Substitutions in a minibinder against a Methylococcales PilT domain protein

The binder covers a mostly helical surface of a PilT domain protein from Methylococcales, where leucine, valine and isoleucine side chains lie among polar and charged ones. It is a minibinder of 72 residues with two helices.

Target sequence: MILDASALLAYLQQEKGSAQVEDILPIAFISTVNWCEVIQKLRVRSVDVGLVSKNLEILGLKIISFSREHAEKASELYQLTSPFGLSLGDRACLATGLVENMPVVTADKVWQELPLSLAIKLIR

Starting binder sequence: DDDEELDFQIRLLEVLASALLRMLRRRRHHHHDGDDDDDDEKLEKKVEKLMKILWLEIRRAEIKRAKEKKKQ

Backbone model:
Amino acid sequence: MILDASALLAYLQQEKGSAQVEDILPIAFISTVNWCEVIQKLRVRSVDVGLVSKNLEILGLKIISFSREHAEKASELYQLTSPFGLSLGDRACLATGLVENMPVVTADKVWQELPLSLAIKLIR
Amino acid sequence: DDDEELDFQIRLLEVLASALLRMLRRRRHHHHDGDDDDDDEKLEKKVEKLMKILWLEIRRAEIKRAKEKKKQ
């Protein structure tokens, strides 16, 4: 299952849905794009990103490099997703789910309104 | 505010430490399943080492927070 940044941050911050994310971690993946978003926020808060990374890897989280194929898929999503306010990072997550044939997991309710044939799990 | 940043750091590290502890408890309850002993032992040692590091970092942040309160 592919996590977006909001899902992983909800877990790390013990927000609503955090228990669902913890249960997913053993089979979870995250794109390097969304990983960047997460660790950027942690660095701003002076968190030791290396320590967090080691912990999450032990808990089962795997990081997927964002490829040219992912990028081209993400570009195909722009016109569909930008009216819903989705960012490039959100499209990177959706594209990774589509390319890898995996469900995506998010805290953002708007994703369920997207007309995609992708399984989207909301952690609410 | 320095106190709010240290609180955030402590809470986040506690989340990870708690998750590692739950992972260890689940594996020890299922240990008699008996199908992966060497890999289990290496993983438990990594988890224990990482928990010690987390608790050390939590303690360091708590000491720093106490010093910041004395300045106020």
């Amino acid at each position: 299952m592919i996590l977006d940044a909001s899902a992983l941050l909800a877990y790390l911050q013990q927000e609503k849905g955090s228990a669902q994310v913890e249960d997913i971690l053993p089979i979870a993946f995250i794109s390097t794009v969304n990983w960047c978003e997460v660790i950027q926020k942690l660095r701003v808060r002076s968190v030791d990103v290396g320590l967090v990374s080691k912990n999450l890897e032990i808990l089962g989280l795997k990081i997927i490099s964002f490829s040219r194929e992912h990028a081209e898929k993400a570009s195909e999503l722009y016109q569909l997703t930008s009216p819903f306010g989705l960012s490039l990072g959100d499209r990177a997550c959706l594209a990774t789910g589509l390319v890898e044939n995996m469900p995506v997991v998010t805290a953002d309710k708007v994703w369920q309104e997207l007309p995609l044939s992708l399984a989207i799990k909301l952690i609410r | 505010d320095d106190d709010e940043e240290l609180d955030f750091q402590i809470r986040l590290l506690e989340v990870l430490a708690s998750a590692l502890l739950r992972m260890l408890r689940r594996r020890r309850h299922h240990h008699h399943d008996g199908d992966d002993d060497d890999d289990d032992e290496k993983l438990e040692k990594k988890v224990e080492k990482l928990m010690k590091i987390l608790w050390l970092e939590i303690r360091r942040a708590e000491i720093k927070r106490a010093k910041e309160k004395k300045k106020q």

All structures and effects on binding here are computed, not measured, and may be mistaken. Each mutant is made from the running best, initially the starting design, and compared with it. Substitutions carry forward only where stated. Target residues are always labelled as such, and all others belong to the binder.

1. The mutant combines E5->Y, F8->G, L20->D and K46->L. E5 forms a salt bridge with target R45, F8 lies against target Q13, L42, R45 and V47, L20 covers target I58 and L59, and K46 meets target I58. The set is expected to hurt greatly. No reliable bound arrangement emerges, but glycine probably weakens the helix, and aspartate puts a charge against a hydrophobic patch.

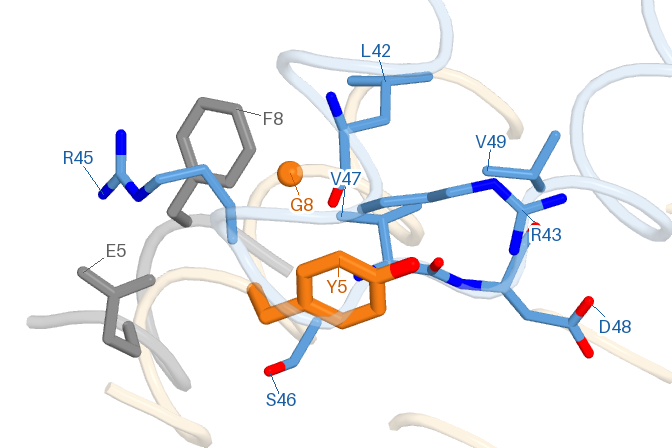
F8->G and E5->Y, laid onto the earlier design's pose near target L42, R45 and V47, with old side chains gray, new ones orange and target residues blue. Only one of the repeated predictions is pictured each time, with dashes for its possible hydrogen bonds; the text goes by what most predictions agree on, which may be fewer bonds.

2. L12->V and A19->S alter residues that rest on target L12 and L59, respectively. Together they are expected to help, and both enter the running best. V12 still meets target L12, while S19 stays against target L59 and adds hydrogen bonds to target Y11 and E22. A small hydroxyl seems to suit this polar edge, although its effect cannot be separated from the valine's.

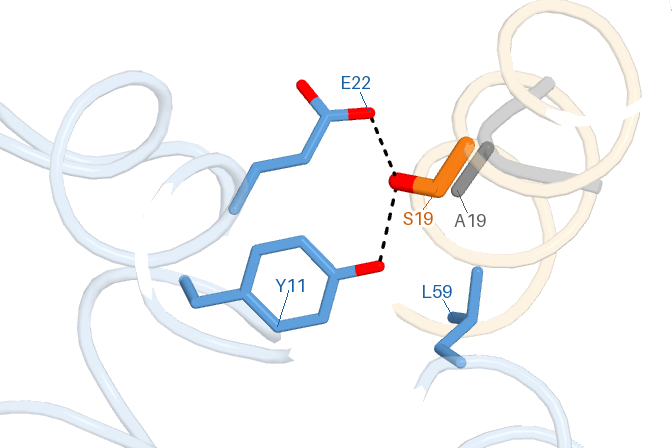
A19->S beside target Y11, E22 and L59.

3. Next come E5->I, Q9->Y, L16->W and L20->Y. E5 hydrogen-bonds to target S46, and Q9 to the backbone of target R45. L16 sits among target Y11, L12, V52, N55 and L56, with L20 on target I58 and L59. This mutant is expected to hurt severely, and it cannot be placed on the target with confidence. Large rings may not fit where the leucines lay.

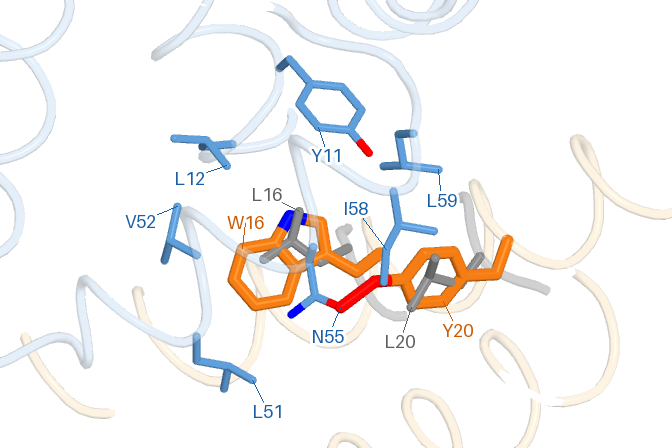
L16->W and L20->Y with target Y11, L12, V52, N55, I58 and L59.

4. R22->Y replaces the salt-bridge partner of target E22, and L50->M changes a residue that only grazes target L51, K54, N55 and I58. Little change is expected. M50 settles against target K54, N55 and I58, while Y22 hardly reaches target E22 and D23. Better packing may offset the lost charge pair, or neither may matter much.

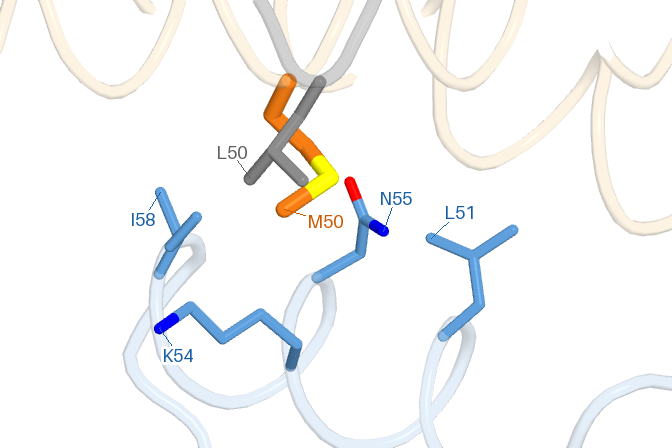
L50->M near target L51, K54, N55 and I58.

5. This mutant carries E5->M, S19->E, L20->W and I53->L. E5 touches target R45 and S46, S19 bonds to target Y11 and E22, L20 covers target I58 and L59, and I53 meets target L51. The combination is expected to hurt badly. There is no dependable model of its contacts, but glutamate could be repelled by target E22, and tryptophan could crowd the neighbouring patch.

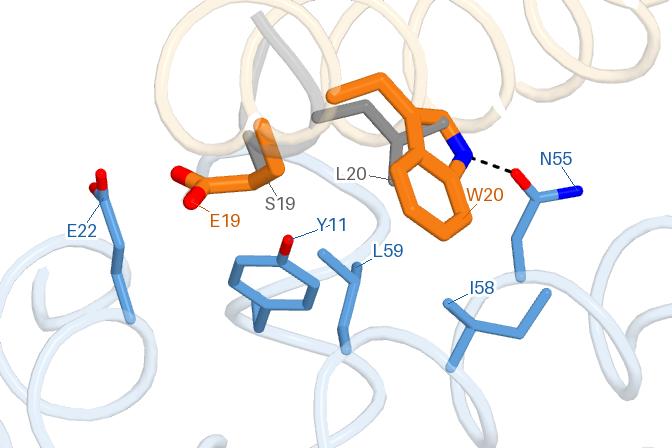
S19->E and L20->W with target Y11, E22, I58 and L59.

6. E14->N changes a residue at the fringe of target Q14, and L16->K one surrounded by target Y11, L12, V52, N55 and L56. The pair is expected to hurt a great deal, and the binder's placement becomes uncertain. Lysine is the likelier cause, since burying a charge among mostly nonpolar side chains is costly.

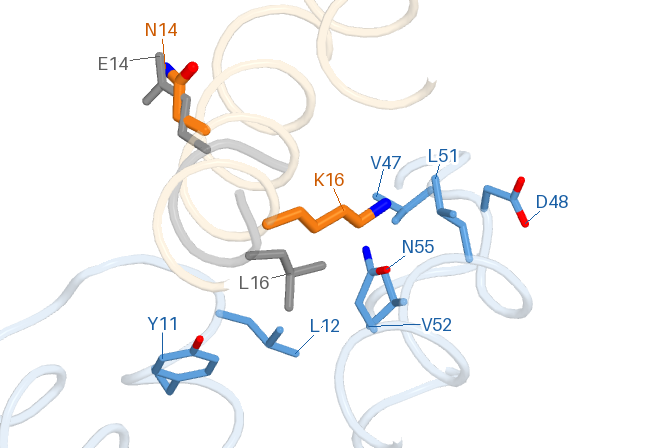
L16->K and E14->N with target Y11, L12, V52 and N55.

7. F8->V, V15->A, M23->L and H30->E come together. F8 spans target Q13, L42, R45 and V47, V15 touches target Y11, L12 and Q14, M23 meets target I58, and H30 has no lasting partner. The expected effect is about neutral. V8 retains only target R45, while A15 gains a backbone hydrogen bond to target Y11 and E4 pairs with target R45. These polar gains may balance the lost packing.

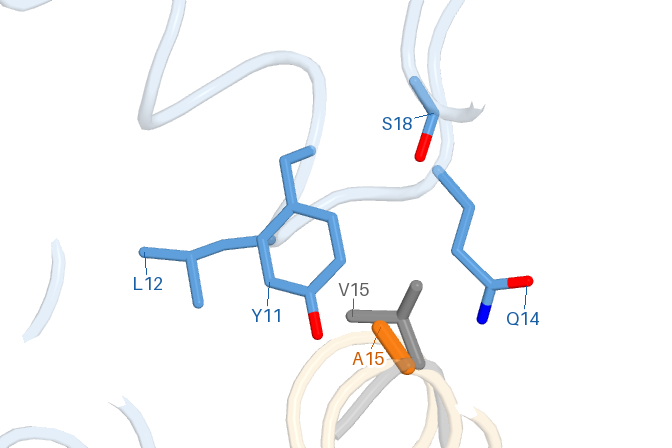
V15->A beside target Y11, L12 and Q14.

8. The substitutions are F8->Y, E14->D, L20->S and K46->F. F8 occupies the patch around target L42, E14 skims target Q14, L20 covers target I58 and L59, and K46 leans on target I58. They are expected to hurt. Yet Y8, D14 and S20 hydrogen-bond to target Q13, Q14 and N55, respectively, and F46 spreads over target L51, K54, N55 and I58. Losing leucine's hydrophobic cover at position 20 may outweigh these additions.

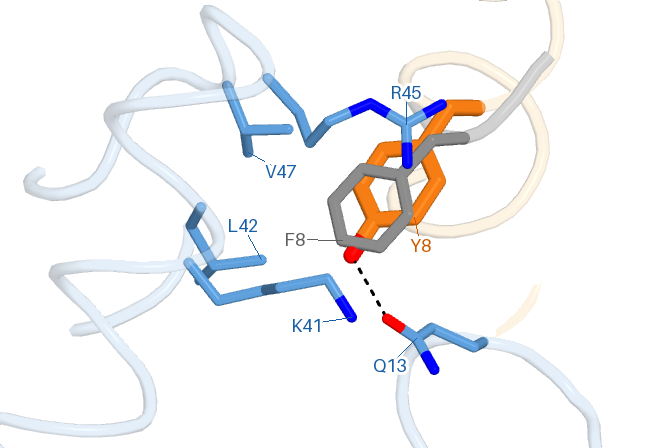
F8->Y among target Q13, L42, R45 and V47.

9. Q9->E, E14->M, R22->N and L54->R involve both helices. Q9 bonds to the backbone of target R45, E14 brushes target Q14, R22 pairs with target E22, and L54 rests on target L51 and N55. The mutant is expected to hurt substantially. E9 loses the backbone bond, N22 makes a hydrogen bond in place of the salt bridge, and M14 and R54 find no stable partner. Glutamate's inability to donate a hydrogen bond and the loss of leucine packing may both contribute.

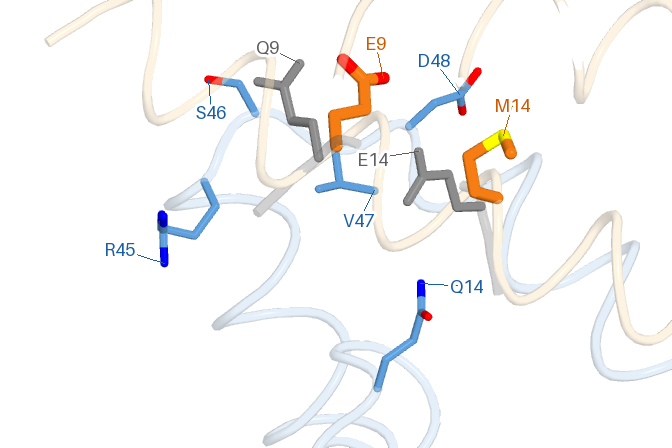
Q9->E and E14->M with target Q14, R45, S46 and V47.

10. Here E5->S, V15->A, L50->Q and K69->R are combined. E5 touches target R45 and S46, V15 meets target Y11, L12 and Q14, L50 sits loosely near target N55, and K69 has no regular contact. The set is expected to help, and all four join the running best. A15 makes a backbone hydrogen bond to target Y11, and Q50 lies along target K54, N55 and I58, bonding to that asparagine. S5 stays on target R45 while D1 bonds to target S46. Alanine may allow a closer approach and glutamine suits a partly polar site, but neither is tested alone, and A15 also appears in the neutral mutant 7.

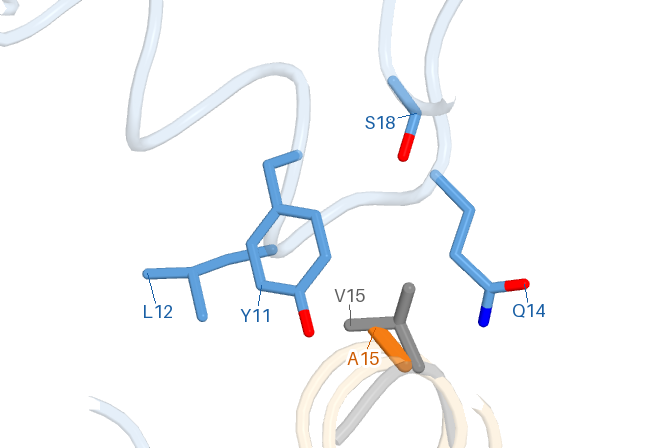
V15->A with target Y11, L12, Q14 and S18.

11. S5->D, R11->T, H30->E and L54->F follow. S5 touches target R45, R11 has a backbone hydrogen bond with target Q14, H30 is unengaged, and L54 meets target L51 and N55. These are expected to hurt. D5 gains a salt bridge to target R45, T11 adds packing against target Q13 and Q14, and F54 keeps leucine's partners. Although D1 leaves target S46 and L16 changes neighbours, the contacts do not clearly explain the decline.

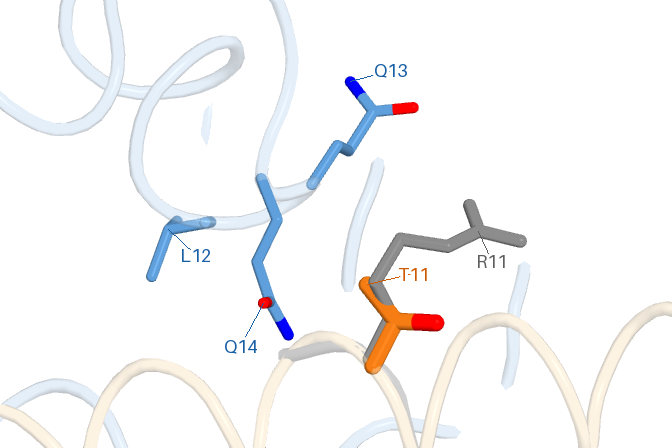
R11->T near target L12, Q13 and Q14.

12. The mutant has D1->S, F8->V, D40->E and K52->R. D1 bonds to target S46 and F8 covers target Q13, L42, R45 and V47, whereas D40 and K52 lack consistent contacts. No real change is expected. S1 loses the bond and V8 reaches only target R45, while R11 bonds to the backbone of target Q13. Both the terminal aspartate and the ring appear dispensable here.

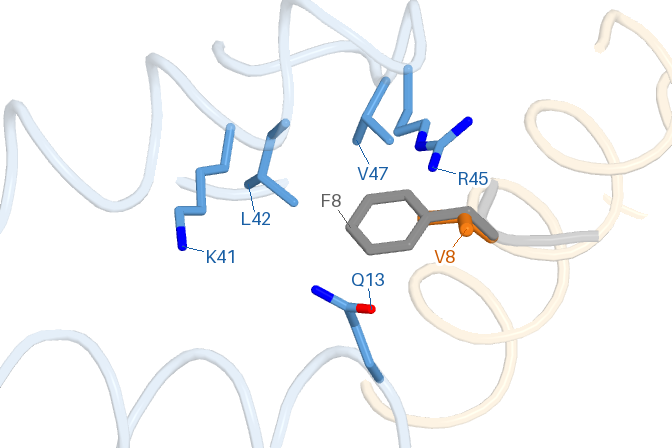
F8->V facing target Q13, L42, R45 and V47.

13. F8->M, R11->G, L13->Y and I53->Q are made together. F8 lies on the patch around target L42, R11 bonds through its backbone to target Q14, and L13 and I53 just reach target L51. They are expected neither to help nor to hurt. M8 holds target Q13 and R45, Q53 meets target L51, and Y13 contacts target V47, L51 and the backbone of target D48. G11 preserves the backbone bond, which evidently needs no side chain.

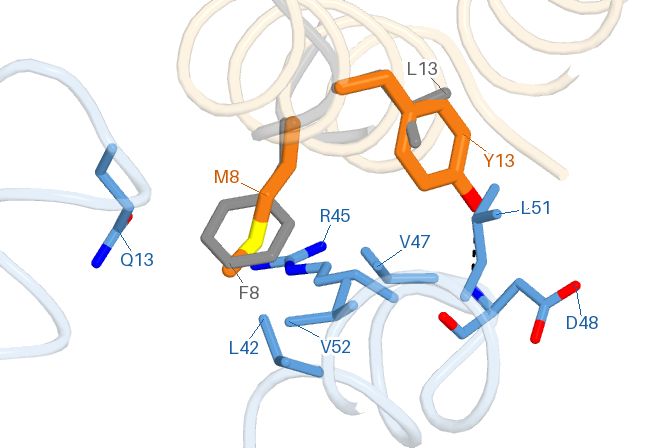
F8->M and L13->Y with target Q13, R45, V47, D48 and L51.

14. R11->T changes the residue whose backbone bonds to target Q14, and L43->F one in marginal contact with target I58. Binding is expected to stay much the same. T11 keeps the bond and rests against target Q13 and Q14, and F43 reaches target I58. This suggests that threonine alone does not account for the decline in mutant 11.

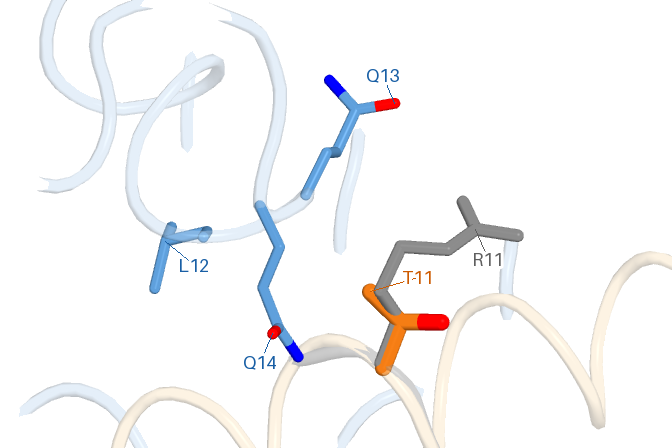
R11->T alongside target L12, Q13 and Q14.

15. F8->V is joined by S18->G, V47->I and L56->K. F8 spans target Q13, L42, R45 and V47, S18 grazes target E22, V47 grazes target I58, and L56 has no settled partner. The prediction is essentially unchanged. V8 again touches only target R45, and A15 adds contact with target Y11, so the broad reach of phenylalanine seems to add little.

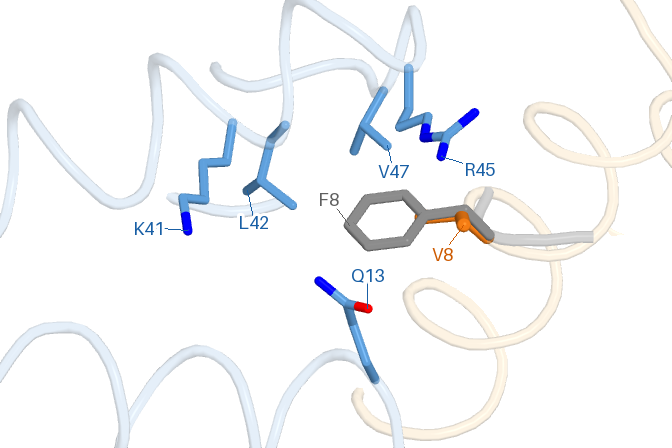
F8->V near target Q13, L42, R45 and V47.

16. E14->Q affects a residue in light contact with target Q14, and D36->A a loop residue without a steady partner. They are expected to make little difference. The contacts remain as they were, suggesting that neither acidic group matters much to the interface.

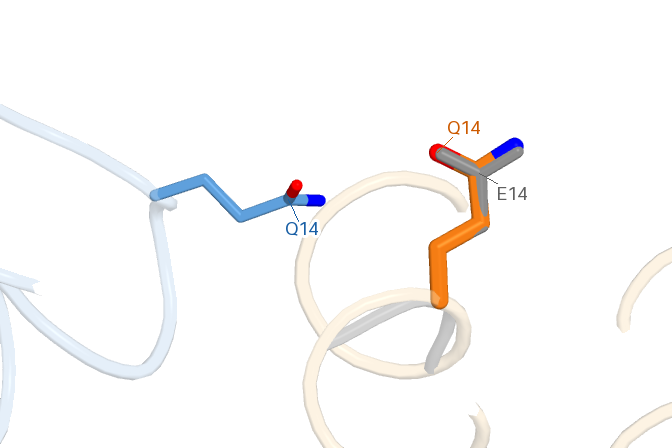
Binder E14->Q beside target Q14.

17. This mutant brings Q9->Y, V12->L, V47->Y and I53->M. Q9 bonds to the backbone of target R45, V12 meets target L12, and V47 and I53 skim target I58 and L51, respectively. The changes are expected to hurt. Y9 lies on target V47 and D48 without the bond, L12 additionally reaches target V52, and Y47 rests on target I58. R11 also loses its bond to target Q14, so the added bulk may disturb the first helix's polar contacts.

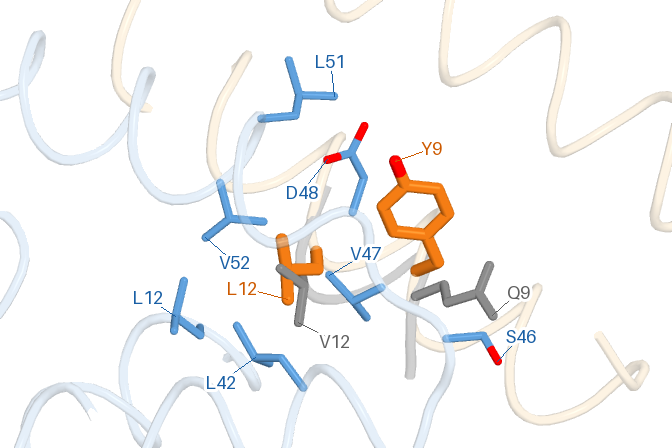
Q9->Y and V12->L with target L12, V47, D48 and V52.

18. E14->Q, at the edge of target Q14, is paired with K46->E, which reverses the charge of a residue lying on target I58. Neither gain nor loss is expected overall. E46 forms a salt bridge with target K54, while Q50 loses its packing against target K54 and I58. One interaction may simply replace the other.

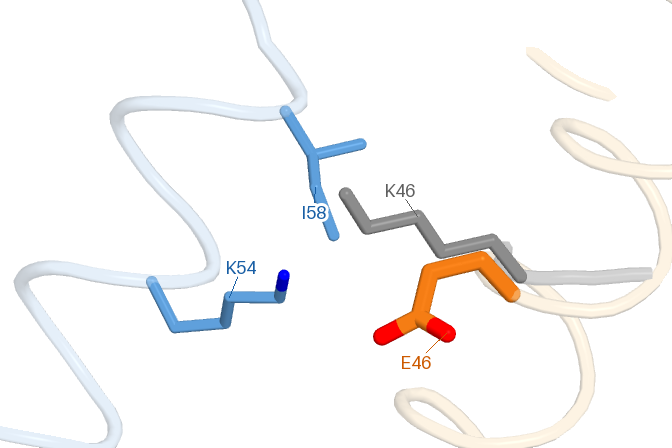
K46->E with target K54 and I58.

19. S5->E and R11->K change residues that touch target R45 and bond to target Q14, respectively. The mutant is expected to bind about as well as the running best. E5 takes over from D1 in bonding to target S46, and K11 keeps the backbone bond while touching target Q13. These positions seem to accept several polar side chains.

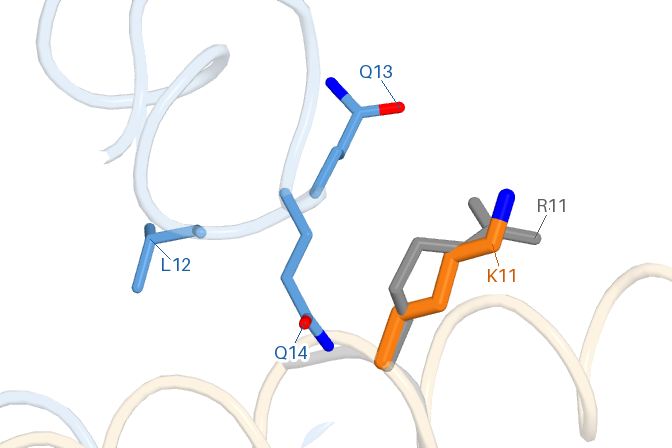
R11->K beside target L12, Q13 and Q14.

The best design overall is mutant 10, which carries E5->S, L12->V, V15->A, A19->S, L50->Q and K69->R. Together these are expected to help greatly relative to the start, and the interface is modelled with confidence.

Final binder sequence: DDDESLDFQIRVLEALASSLLRMLRRRRHHHHDGDDDDDDEKLEKKVEKQMKILWLEIRRAEIKRAKERKKQ

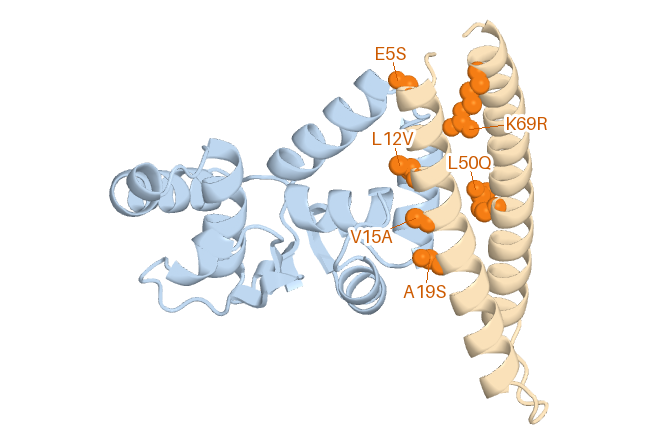
The final complex, with the target pale blue, the binder pale orange and side chains that differ from the start as orange spheres.

The predictions favor a binder with an aliphatic centre: L16 against target V52, N55 and L56, L20 against target L59, and L54 against target L51 and N55. Every mutant that replaces one of these leucines is expected to hurt, though each also carries other substitutions. Nearby, small side chains are favored, with V12 and A15 against target L12, and S19 bonding to target Y11 and E22. Glutamine suits position 9, where it bonds to the backbone of target R45, and position 50, where it bonds to target N55.

Positions 8, 11, 22 and 46 touch the target but tolerate some variation, and extra contacts at the rim bring no dependable predicted gain. The predictions argue against charged or bulky aromatic residues at 16, 20 and 54, serine at 20, an acid at 19 facing target E22, and replacements at 9 that give up the hydrogen bond to the target's backbone.